The antibody covered a patch of loops and short helices on the D-isomer specific 2-hydroxyacid dehydrogenase NAD-binding domain-containing protein from a Gammaproteobacteria bacterium. This surface was rich in acidic side chains, interspersed with arginines and nonpolar residues. All structures and binding effects described here were computed, and none was measured in an experiment.

Target sequence: MRFHRLIHLFERQQQAKHWEELTQRPAPDVTVGIMGLGKLGEALARQLKTLNYRLIGYRRSAVEIEGVEIFHGADQVKTFLGRAEILVLLMPATQETRHILNEETLAYLPTGAFVINAGRGDLIDEPALLSALDSGHLGGAALDVFEQEPLPEENPLWNHPKVLVTPHIGSITFPPTACRYIADAIRDHKATGQWPNLVKTEAGY

Starting antibody Fv: VH: EVQLVQSGAEVKKPGESLRISCKGSGYDFEDYWLTWVRQMPGKGLEWMGRILAWMGLTNYSPSFQGHVTISADKSISTAYLQWSSLKASDTAMYYCARNGSYDSYGLDYWGQGTLVTVSS VL: DIQMTQSPSSLSASVGDRVTITCRASQSISKYLNWYQQKPGKAPKLLIYAASSLQSGVPSRFSGSGSGTDFTLTISSLQPEDFATYYCQQDYSGSRETFGQGTKVEIK

Predicted complex (target, then binder):
Amino acid sequence: MRFHRLIHLFERQQQAKHWEELTQRPAPDVTVGIMGLGKLGEALARQLKTLNYRLIGYRRSAVEIEGVEIFHGADQVKTFLGRAEILVLLMPATQETRHILNEETLAYLPTGAFVINAGRGDLIDEPALLSALDSGHLGGAALDVFEQEPLPEENPLWNHPKVLVTPHIGSITFPPTACRYIADAIRDHKATGQWPNLVKTEAGY
Amino acid sequence: EVQLVQSGAEVKKPGESLRISCKGSGYDFEDYWLTWVRQMPGKGLEWMGRILAWMGLTNYSPSFQGHVTISADKSISTAYLQWSSLKASDTAMYYCARNGSYDSYGLDYWGQGTLVTVSS
Amino acid sequence: DIQMTQSPSSLSASVGDRVTITCRASQSISKYLNWYQQKPGKAPKLLIYAASSLQSGVPSRFSGSGSGTDFTLTISSLQPEDFATYYCQQDYSGSRETFGQGTKVEIK
């Protein structure tokens, strides 16, 4: 149910994005943090940079990337996470990245932050994610990957009201589309104090 | 060969501070989570927390949050477990252990243990 | 936190016996269940990871099975060196791992 509505919203946003580019609409005033600045992460950063997001990135060493404020090493991870209103996970699966997003690191995110996981499922400690969503610390999550795939039918993520679950689409359009939709919602929330209603399709489109 | 070598046994009084160590060798120390485990005399294993040294990230069991500090010095491949104020109930054997890789889970290598005795 | 309950707490067995130890999680942990052996005065030793994968150097008489909430460690023919305490542990939640309370295997 919620999955179908959000997929419809993503499809509409793709068409509206094209139309909006013709009208030159500016990007929302939102900070996007990228964890995983490999090939895909740099491509996402280039896409978001052309749309004027505020971009920050985290990596092991200090390497400059145009248009992205880079945080690195052991002393800067908390500062990086604390500034990410939308956190995008694109790290490869390794022994060091397993459950990199866990109870402590989720707590460093600002209240109302959103998490997009388009990397690997084992980047997120799922019990910790659920706890952060349930407590209200996170505003929501968009998940294309899971630690166990296919996602077990009993997994609480399927029916969580703040979670978009996609069936491992792996689309390169998922992260930028999710970022724009979430960024618009965050901007509207900052202006009104309320989350805007998701587009609901009552009958027909 | 992967090895974890811990510091020697300690005898302390309540209220004293203590730091014990775990030195890793034979692998890229800072790239693996390292876990601390407590075992009270005659009792089972208790997970205390873990650290990933290159990011400086830690996680703590709620039972130990605020009572111990886990840290590491990656330049000497060493993790630490520290108390600012020991209690008699901290009397236990303390193990460090390495978390396995992505394709191999579990605590695959263990230190020999450090016995900490806290008595008045 | 995810609670891990082992059964039995202790058992007595003879050399050559088939031994079965169970571990139950308070919620689904998929296959993220590990088994350890600990002998008196020694550090624990990993036997089984990911519910059923045998750690290198561990004899084939040890096997693990299960998924979700119910897991089993089996020793097909108990040997003298197998008298020890056995622990299960979940690492489904990497930031909040937990151990079972242990099962002591004693000489009958």

Binder residues are marked HC (heavy chain) or LC (light chain), and unmarked residues belong to the target. Numbering runs sequentially along each chain, without an antibody numbering scheme. Each step tested one swap against the current lead, the best design up to that point.

## Step 1: HC Leu57Tyr

HC Leu57Tyr, in CDR-H2, was predicted to impair binding severely. The leucine had rested against Val77, Ile100 and Thr105, a largely nonpolar patch. With tyrosine, the complex could not be modelled reliably, so no new contacts could be assigned. The longer, rigid side chain may have been too much for the space. Leucine stayed.

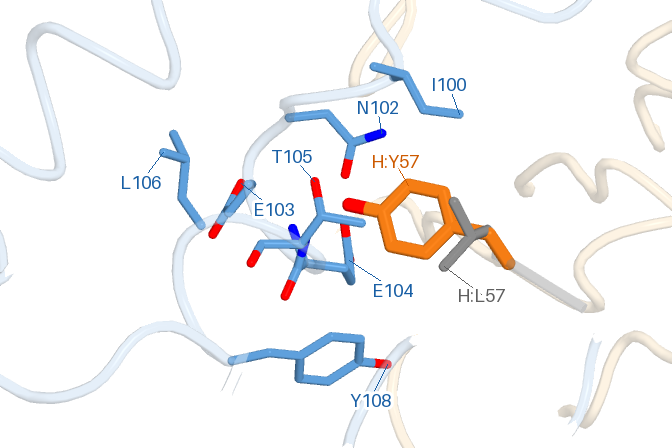
HC Leu57Tyr is overlaid on the earlier design's pose near Ile100, Thr105 and Tyr108, with the old side chain gray, the new one orange and target residues blue. Dashes in these pictures mark polar contacts in a single prediction; the discussion ignores those that don't recur across predictions.

## Step 2: HC Met55Leu

In the same loop, HC Met55Leu was predicted to impair binding sharply. Methionine had lain against the target's Tyr58 and Ile100, whereas the variant had no dependable pose. Both side chains are hydrophobic, so shape was the likelier cause: methionine can bend into a gap that branched leucine may not fit. The swap was dropped.

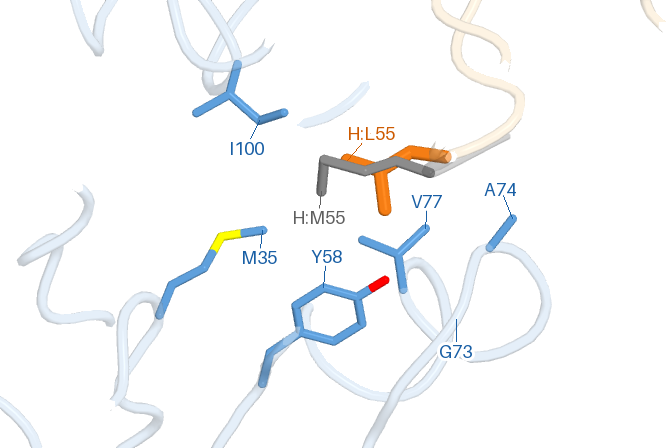
HC Met55Leu is shown with target residues Met35, Tyr58, Val77 and Ile100.

## Step 3: LC Ser95His

A large impairment of binding was predicted for LC Ser95His, in CDR-L3. Serine had touched Asn102 and hydrogen-bonded to Asp125 through both its backbone and its side chain. Histidine kept a side-chain bond and packed against Asn102, Glu103 and Asp125, but the backbone bond disappeared. The ring probably displaced the loop from its close fit, and serine was retained.

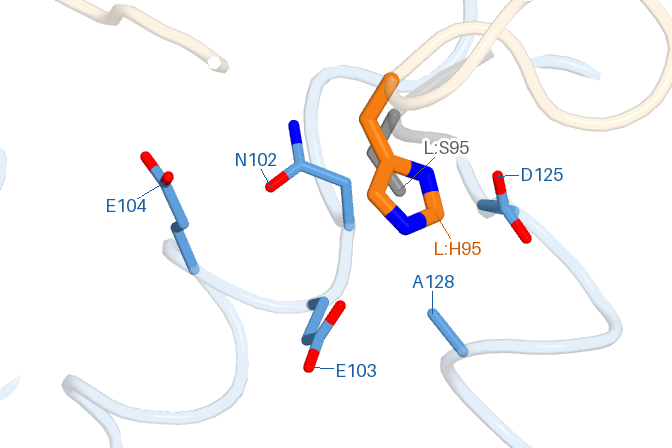
LC Ser95His is shown with Asn102, Glu103 and Asp125.

## Step 4: HC Leu57Phe

HC Leu57Phe was predicted to impair binding greatly and was set aside. As with tyrosine, no trustworthy pose emerged to replace leucine's packing on Val77, Ile100 and Thr105. Since phenylalanine has no hydroxyl, the aromatic ring itself seemed to be the shared obstacle.

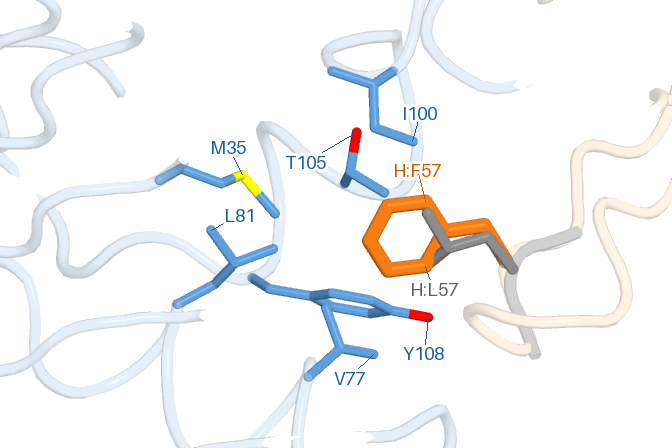
HC Leu57Phe is shown with Val77, Leu81, Ile100 and Thr105.

## Step 5: HC Asn59Trp

For HC Asn59Trp, in CDR-H2, the prediction was again severely impaired binding. The small amide had formed hydrogen bonds with Asn102 and Glu104. The variant's placement was too uncertain to interpret, although a bulky indole would plausibly crowd this polar spot and could not reproduce the amide's bonding. The starting design remained the current lead.

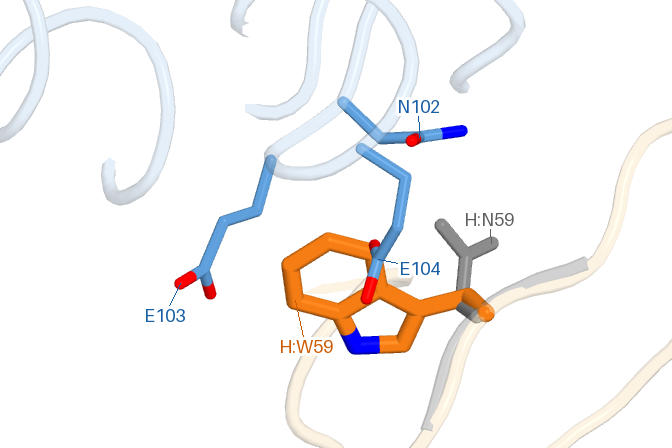
HC Asn59Trp is overlaid on the earlier design's pose beside Asn102, Glu103 and Glu104.

## Step 6: LC Ser30Tyr

LC Ser30Tyr, in CDR-L1, was predicted to improve binding. Serine had offered only a hydrogen bond to Gln148. Tyrosine packed on Gln148 and Pro152 and reached Asn155 with a hydrogen bond. Aromatic faces sit well against proline rings, which may explain the gain. Elsewhere, HC Trp33 met Ile100, and HC Trp54 met Met91 while losing its bond to Glu96. This variant became the current lead.

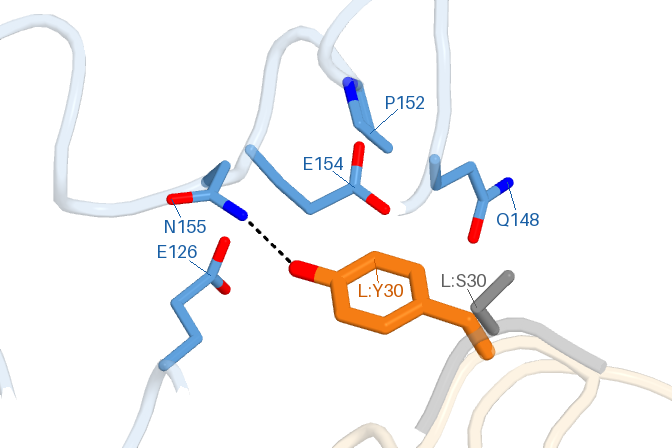
LC Ser30Tyr is shown with Gln148, Pro152 and Asn155.

## Step 7: HC Leu52Gly

Removing a CDR-H2 side chain with HC Leu52Gly was predicted to impair binding drastically. In the current lead, this leucine only grazed Glu96 and Ile100, and the glycine variant gave no reliable pose. Such light contacts did not explain so large a loss. Leucine may have braced the loop carrying HC Trp54 and HC Met55, and it was kept.

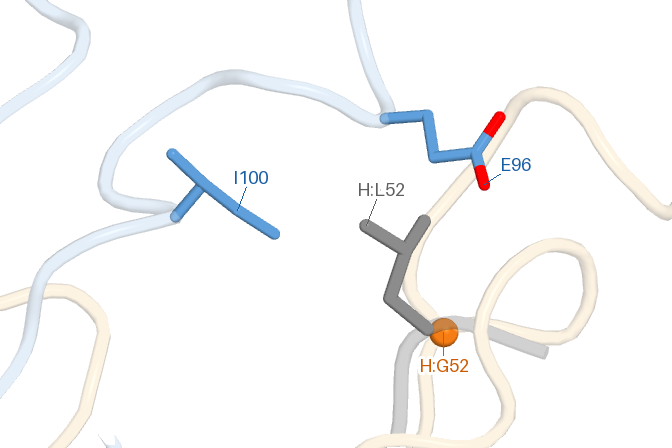
HC Leu52Gly is shown with Glu96 and Ile100.

## Step 8: LC Tyr30Met

LC Tyr30Met was predicted to impair binding. Methionine still touched Gln148 but lost tyrosine's contacts with Pro152 and Asn155. Other contacts shifted too: LC Tyr32 and LC Tyr92 engaged Arg98, while HC Trp33 and HC Arg50 lost hydrogen bonds to the target's backbone. A flexible chain apparently made a poor substitute for the ring, so tyrosine stayed.

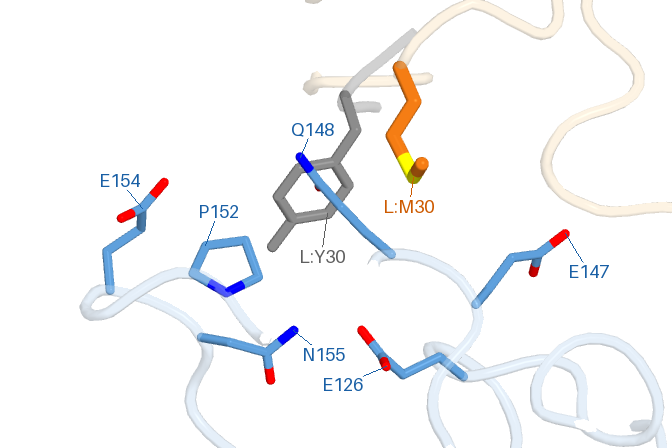
LC Tyr30Met is shown with Gln148, Pro152 and Asn155.

## Step 9: LC Tyr92Trp

Improved binding was predicted for LC Tyr92Trp, in CDR-L3. Tyrosine had packed on Glu126 and Pro127 and hydrogen-bonded to Glu126. Tryptophan gave up that bond but extended the packing to Glu147, suggesting that a broad ring was worth more here than a hydroxyl.

The surrounding changes may also have contributed. LC Asp91 gained a salt bridge with Arg98, LC Tyr32 bonded to the backbone of Glu147, and the backbone of HC Thr58 bonded to Glu104. HC Asn59 lost its bond to Glu104, and HC Trp33 and HC Arg50 lost contacts with Ile100 and His99, respectively. The swap was carried forward.

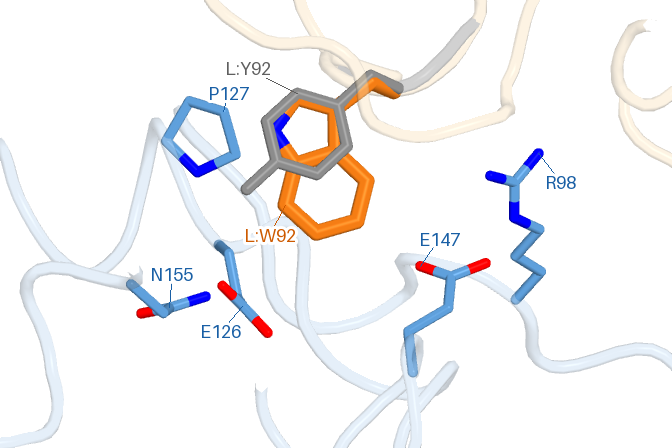
LC Tyr92Trp is shown with Glu126, Pro127 and Glu147.

## Step 10: HC Tyr102Arg

HC Tyr102Arg, in CDR-H3, was predicted to improve binding. In the current lead, the tyrosine had only packed against Glu96. Arginine instead formed a salt bridge with Asp122 and lay against Arg120. That brought like charges together, but arginines can stack, particularly when a nearby carboxylate offsets the repulsion. The new charge pairing probably outweighed the cost, and the variant took over as the current lead.

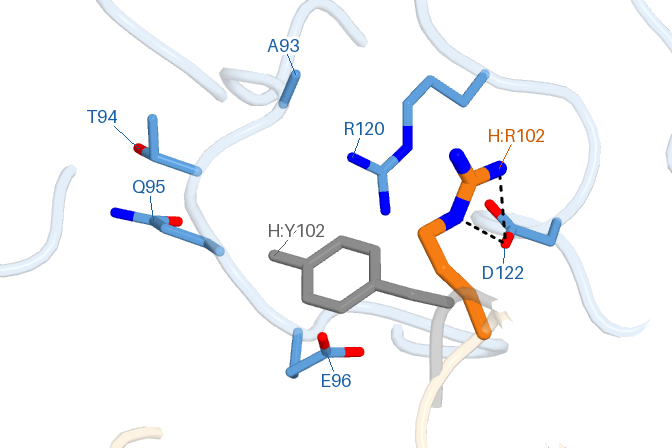
HC Tyr102Arg is shown with Glu96, Arg120 and Asp122.

## Step 11: HC Thr58Tyr

Predicted binding was essentially unchanged by HC Thr58Tyr, in CDR-H2. Both residues bonded to Glu104 through their backbone, which likely made the side chain unimportant. A new contact between HC Ser101 and Glu96 brought no evident benefit, and threonine was kept.

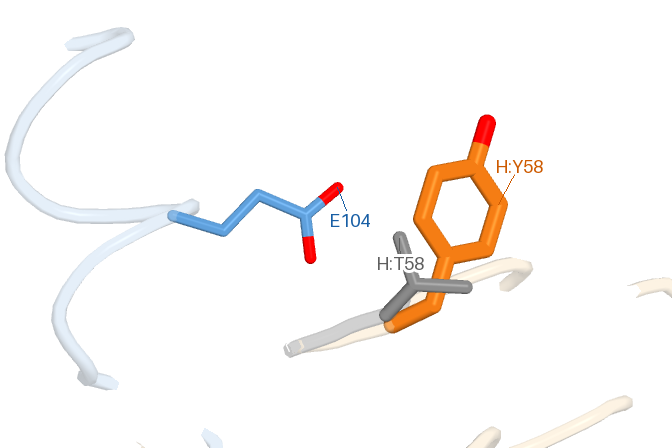
HC Thr58Tyr is shown with Glu104.

## Step 12: HC Leu52Arg

HC Leu52Arg was predicted to impair binding. Where leucine had merely brushed Ile100, arginine packed on Glu96 and hydrogen-bonded to its backbone. However, HC Trp54 lost its packing on the target's Tyr58 and Met91 and its backbone bond with Ala74, while HC Asp31 came close to the like-charged Glu96. Together with the glycine result, this suggested that leucine served mainly to position its neighbours. It stayed in place.

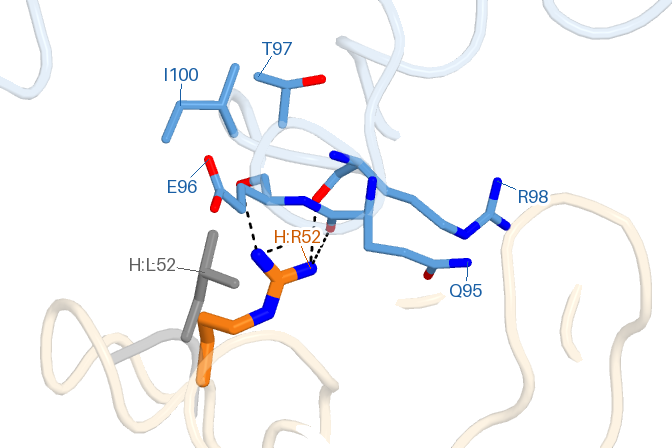
HC Leu52Arg is shown with Glu96, Arg98 and Ile100.

## Step 13: LC Tyr32Thr

LC Tyr32Thr, in CDR-L1, left predicted binding about the same. Tyrosine had packed on Glu147 and bonded to its backbone, whereas threonine only skimmed Arg98, Glu147 and Gln148. LC Trp92 gained contact with Gln148, perhaps in compensation. With no clear advantage, the swap was not adopted.

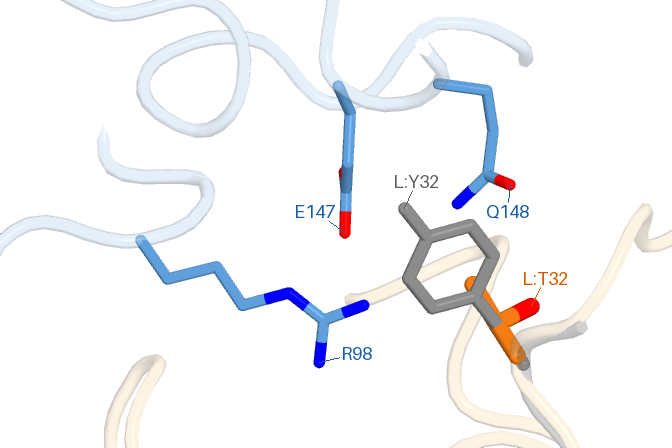
LC Tyr32Thr is shown with Arg98, Glu147 and Gln148.

## Step 14: LC Arg96His

No appreciable change in binding was predicted for LC Arg96His, in CDR-L3. Arginine had formed a salt bridge with Glu103, and histidine made no persistent contact with the target. The bridge may have been worth little, as is common when water competes for both charges. The current lead kept its arginine.

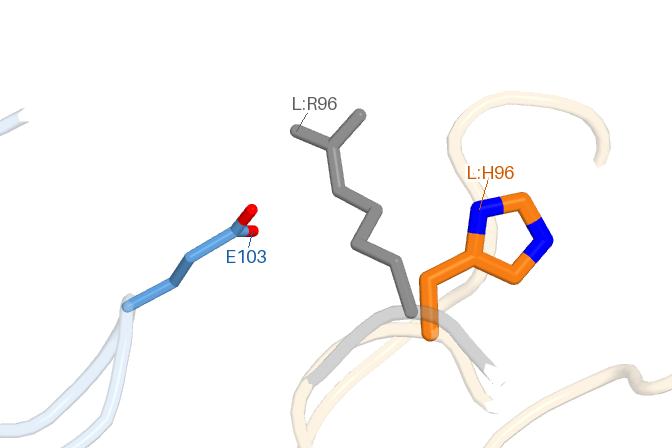
LC Arg96His is shown with Glu103.

## Step 15: LC Tyr30Phe

LC Tyr30Phe was predicted to be neutral for binding. Phenylalanine lost the hydrogen bond to Asn155 but still covered Pro152 and also packed on Glu154 and Asn155. Set beside the serine and methionine results, this pointed to the ring as the useful feature and the hydroxyl as optional. Tyrosine was retained.

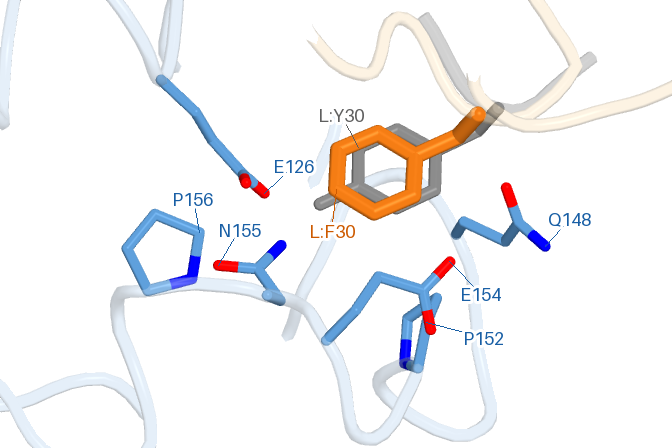
LC Tyr30Phe is shown with Pro152, Glu154 and Asn155.

## Step 16: LC Tyr32Lys

With LC Tyr32Lys, predicted binding held roughly steady. Lysine kept the packing on Glu147 and exchanged tyrosine's bond to its backbone for a salt bridge, but sat near the positive Arg98. Farther away, HC Trp33, HC Arg50 and HC Met55 gained contacts, while HC Arg102 lost its bridge to Asp122 and HC Thr58 and LC Ser95 each lost a hydrogen bond. These changes may have cancelled out, and the swap was not kept.

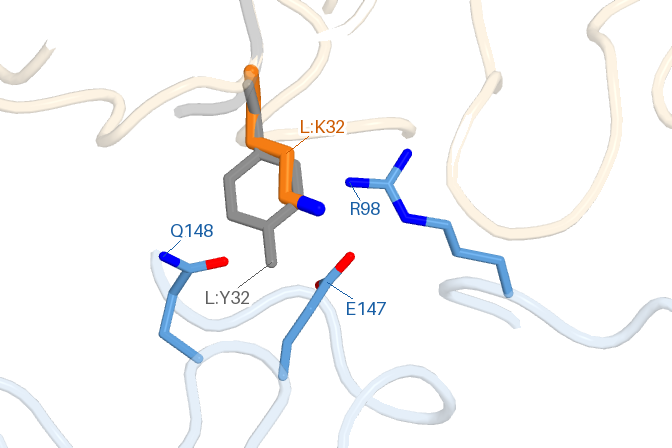
LC Tyr32Lys is shown with Arg98, Glu147 and Gln148.

## Step 17: LC Lys31Arg

LC Lys31Arg, in CDR-L1, made no real difference to predicted binding. Both side chains were positive and made only glancing contact with Gln148, so there was probably little to gain or lose. The current lead stood.

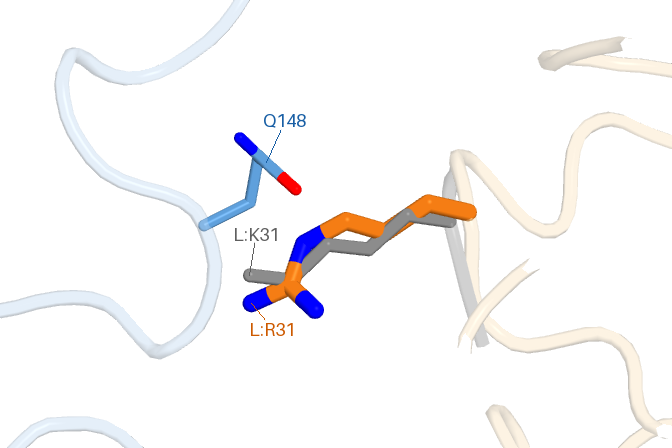
LC Lys31Arg is shown with Gln148.

## What the target favored

The best design overall combined LC Ser30Tyr, LC Tyr92Trp and HC Tyr102Arg. It was predicted to bind far better than the starting antibody, and its interface was modelled with confidence.

Final antibody Fv: VH: EVQLVQSGAEVKKPGESLRISCKGSGYDFEDYWLTWVRQMPGKGLEWMGRILAWMGLTNYSPSFQGHVTISADKSISTAYLQWSSLKASDTAMYYCARNGSRDSYGLDYWGQGTLVTVSS VL: DIQMTQSPSSLSASVGDRVTITCRASQSIYKYLNWYQQKPGKAPKLLIYAASSLQSGVPSRFSGSGSGTDFTLTISSLQPEDFATYYCQQDWSGSRETFGQGTKVEIK

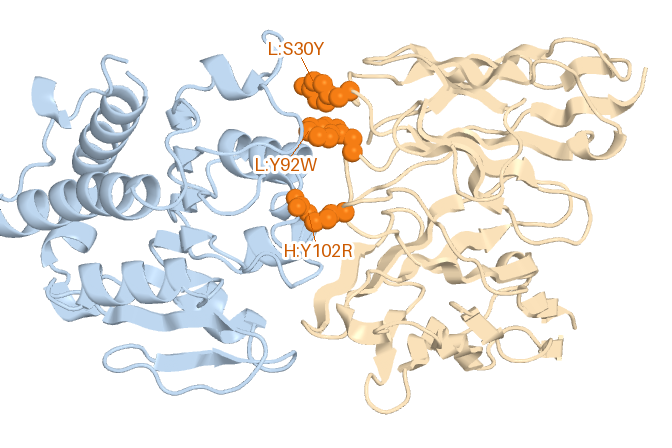
The whole final complex is shown with the target pale blue, the binder pale orange and the side chains that differ from the start as orange spheres.

The predictions favored aromatic rings near the target's prolines: tyrosine or phenylalanine at LC 30 against Pro152, and tryptophan at LC 92 across Glu126, Pro127 and Glu147. At HC 102 they favored arginine, within reach of Asp122. Untested positions also carried the modelled interface, notably HC Glu30 and HC Asp31 at Arg60, HC Trp54 against the target's Tyr58, Arg60 and Met91, and HC Trp33, HC Tyr105 and LC Asp91 around Arg98.

Around Ile100, the predictions favored keeping the existing fit of CDR-H2, with flexible methionine at HC 55 and leucine at HC 52 and HC 57. Small polar residues were preferred at HC 59, beside Asn102, and at LC 95, beside Asp125. HC 58, LC 31, LC 32 and LC 96 tolerated the swaps tried without a clear gain. The changes to avoid, on these predictions, were rings at HC 57, HC 59 and LC 95, branched leucine at HC 55, glycine or arginine at HC 52, and loss of the ring at LC 30.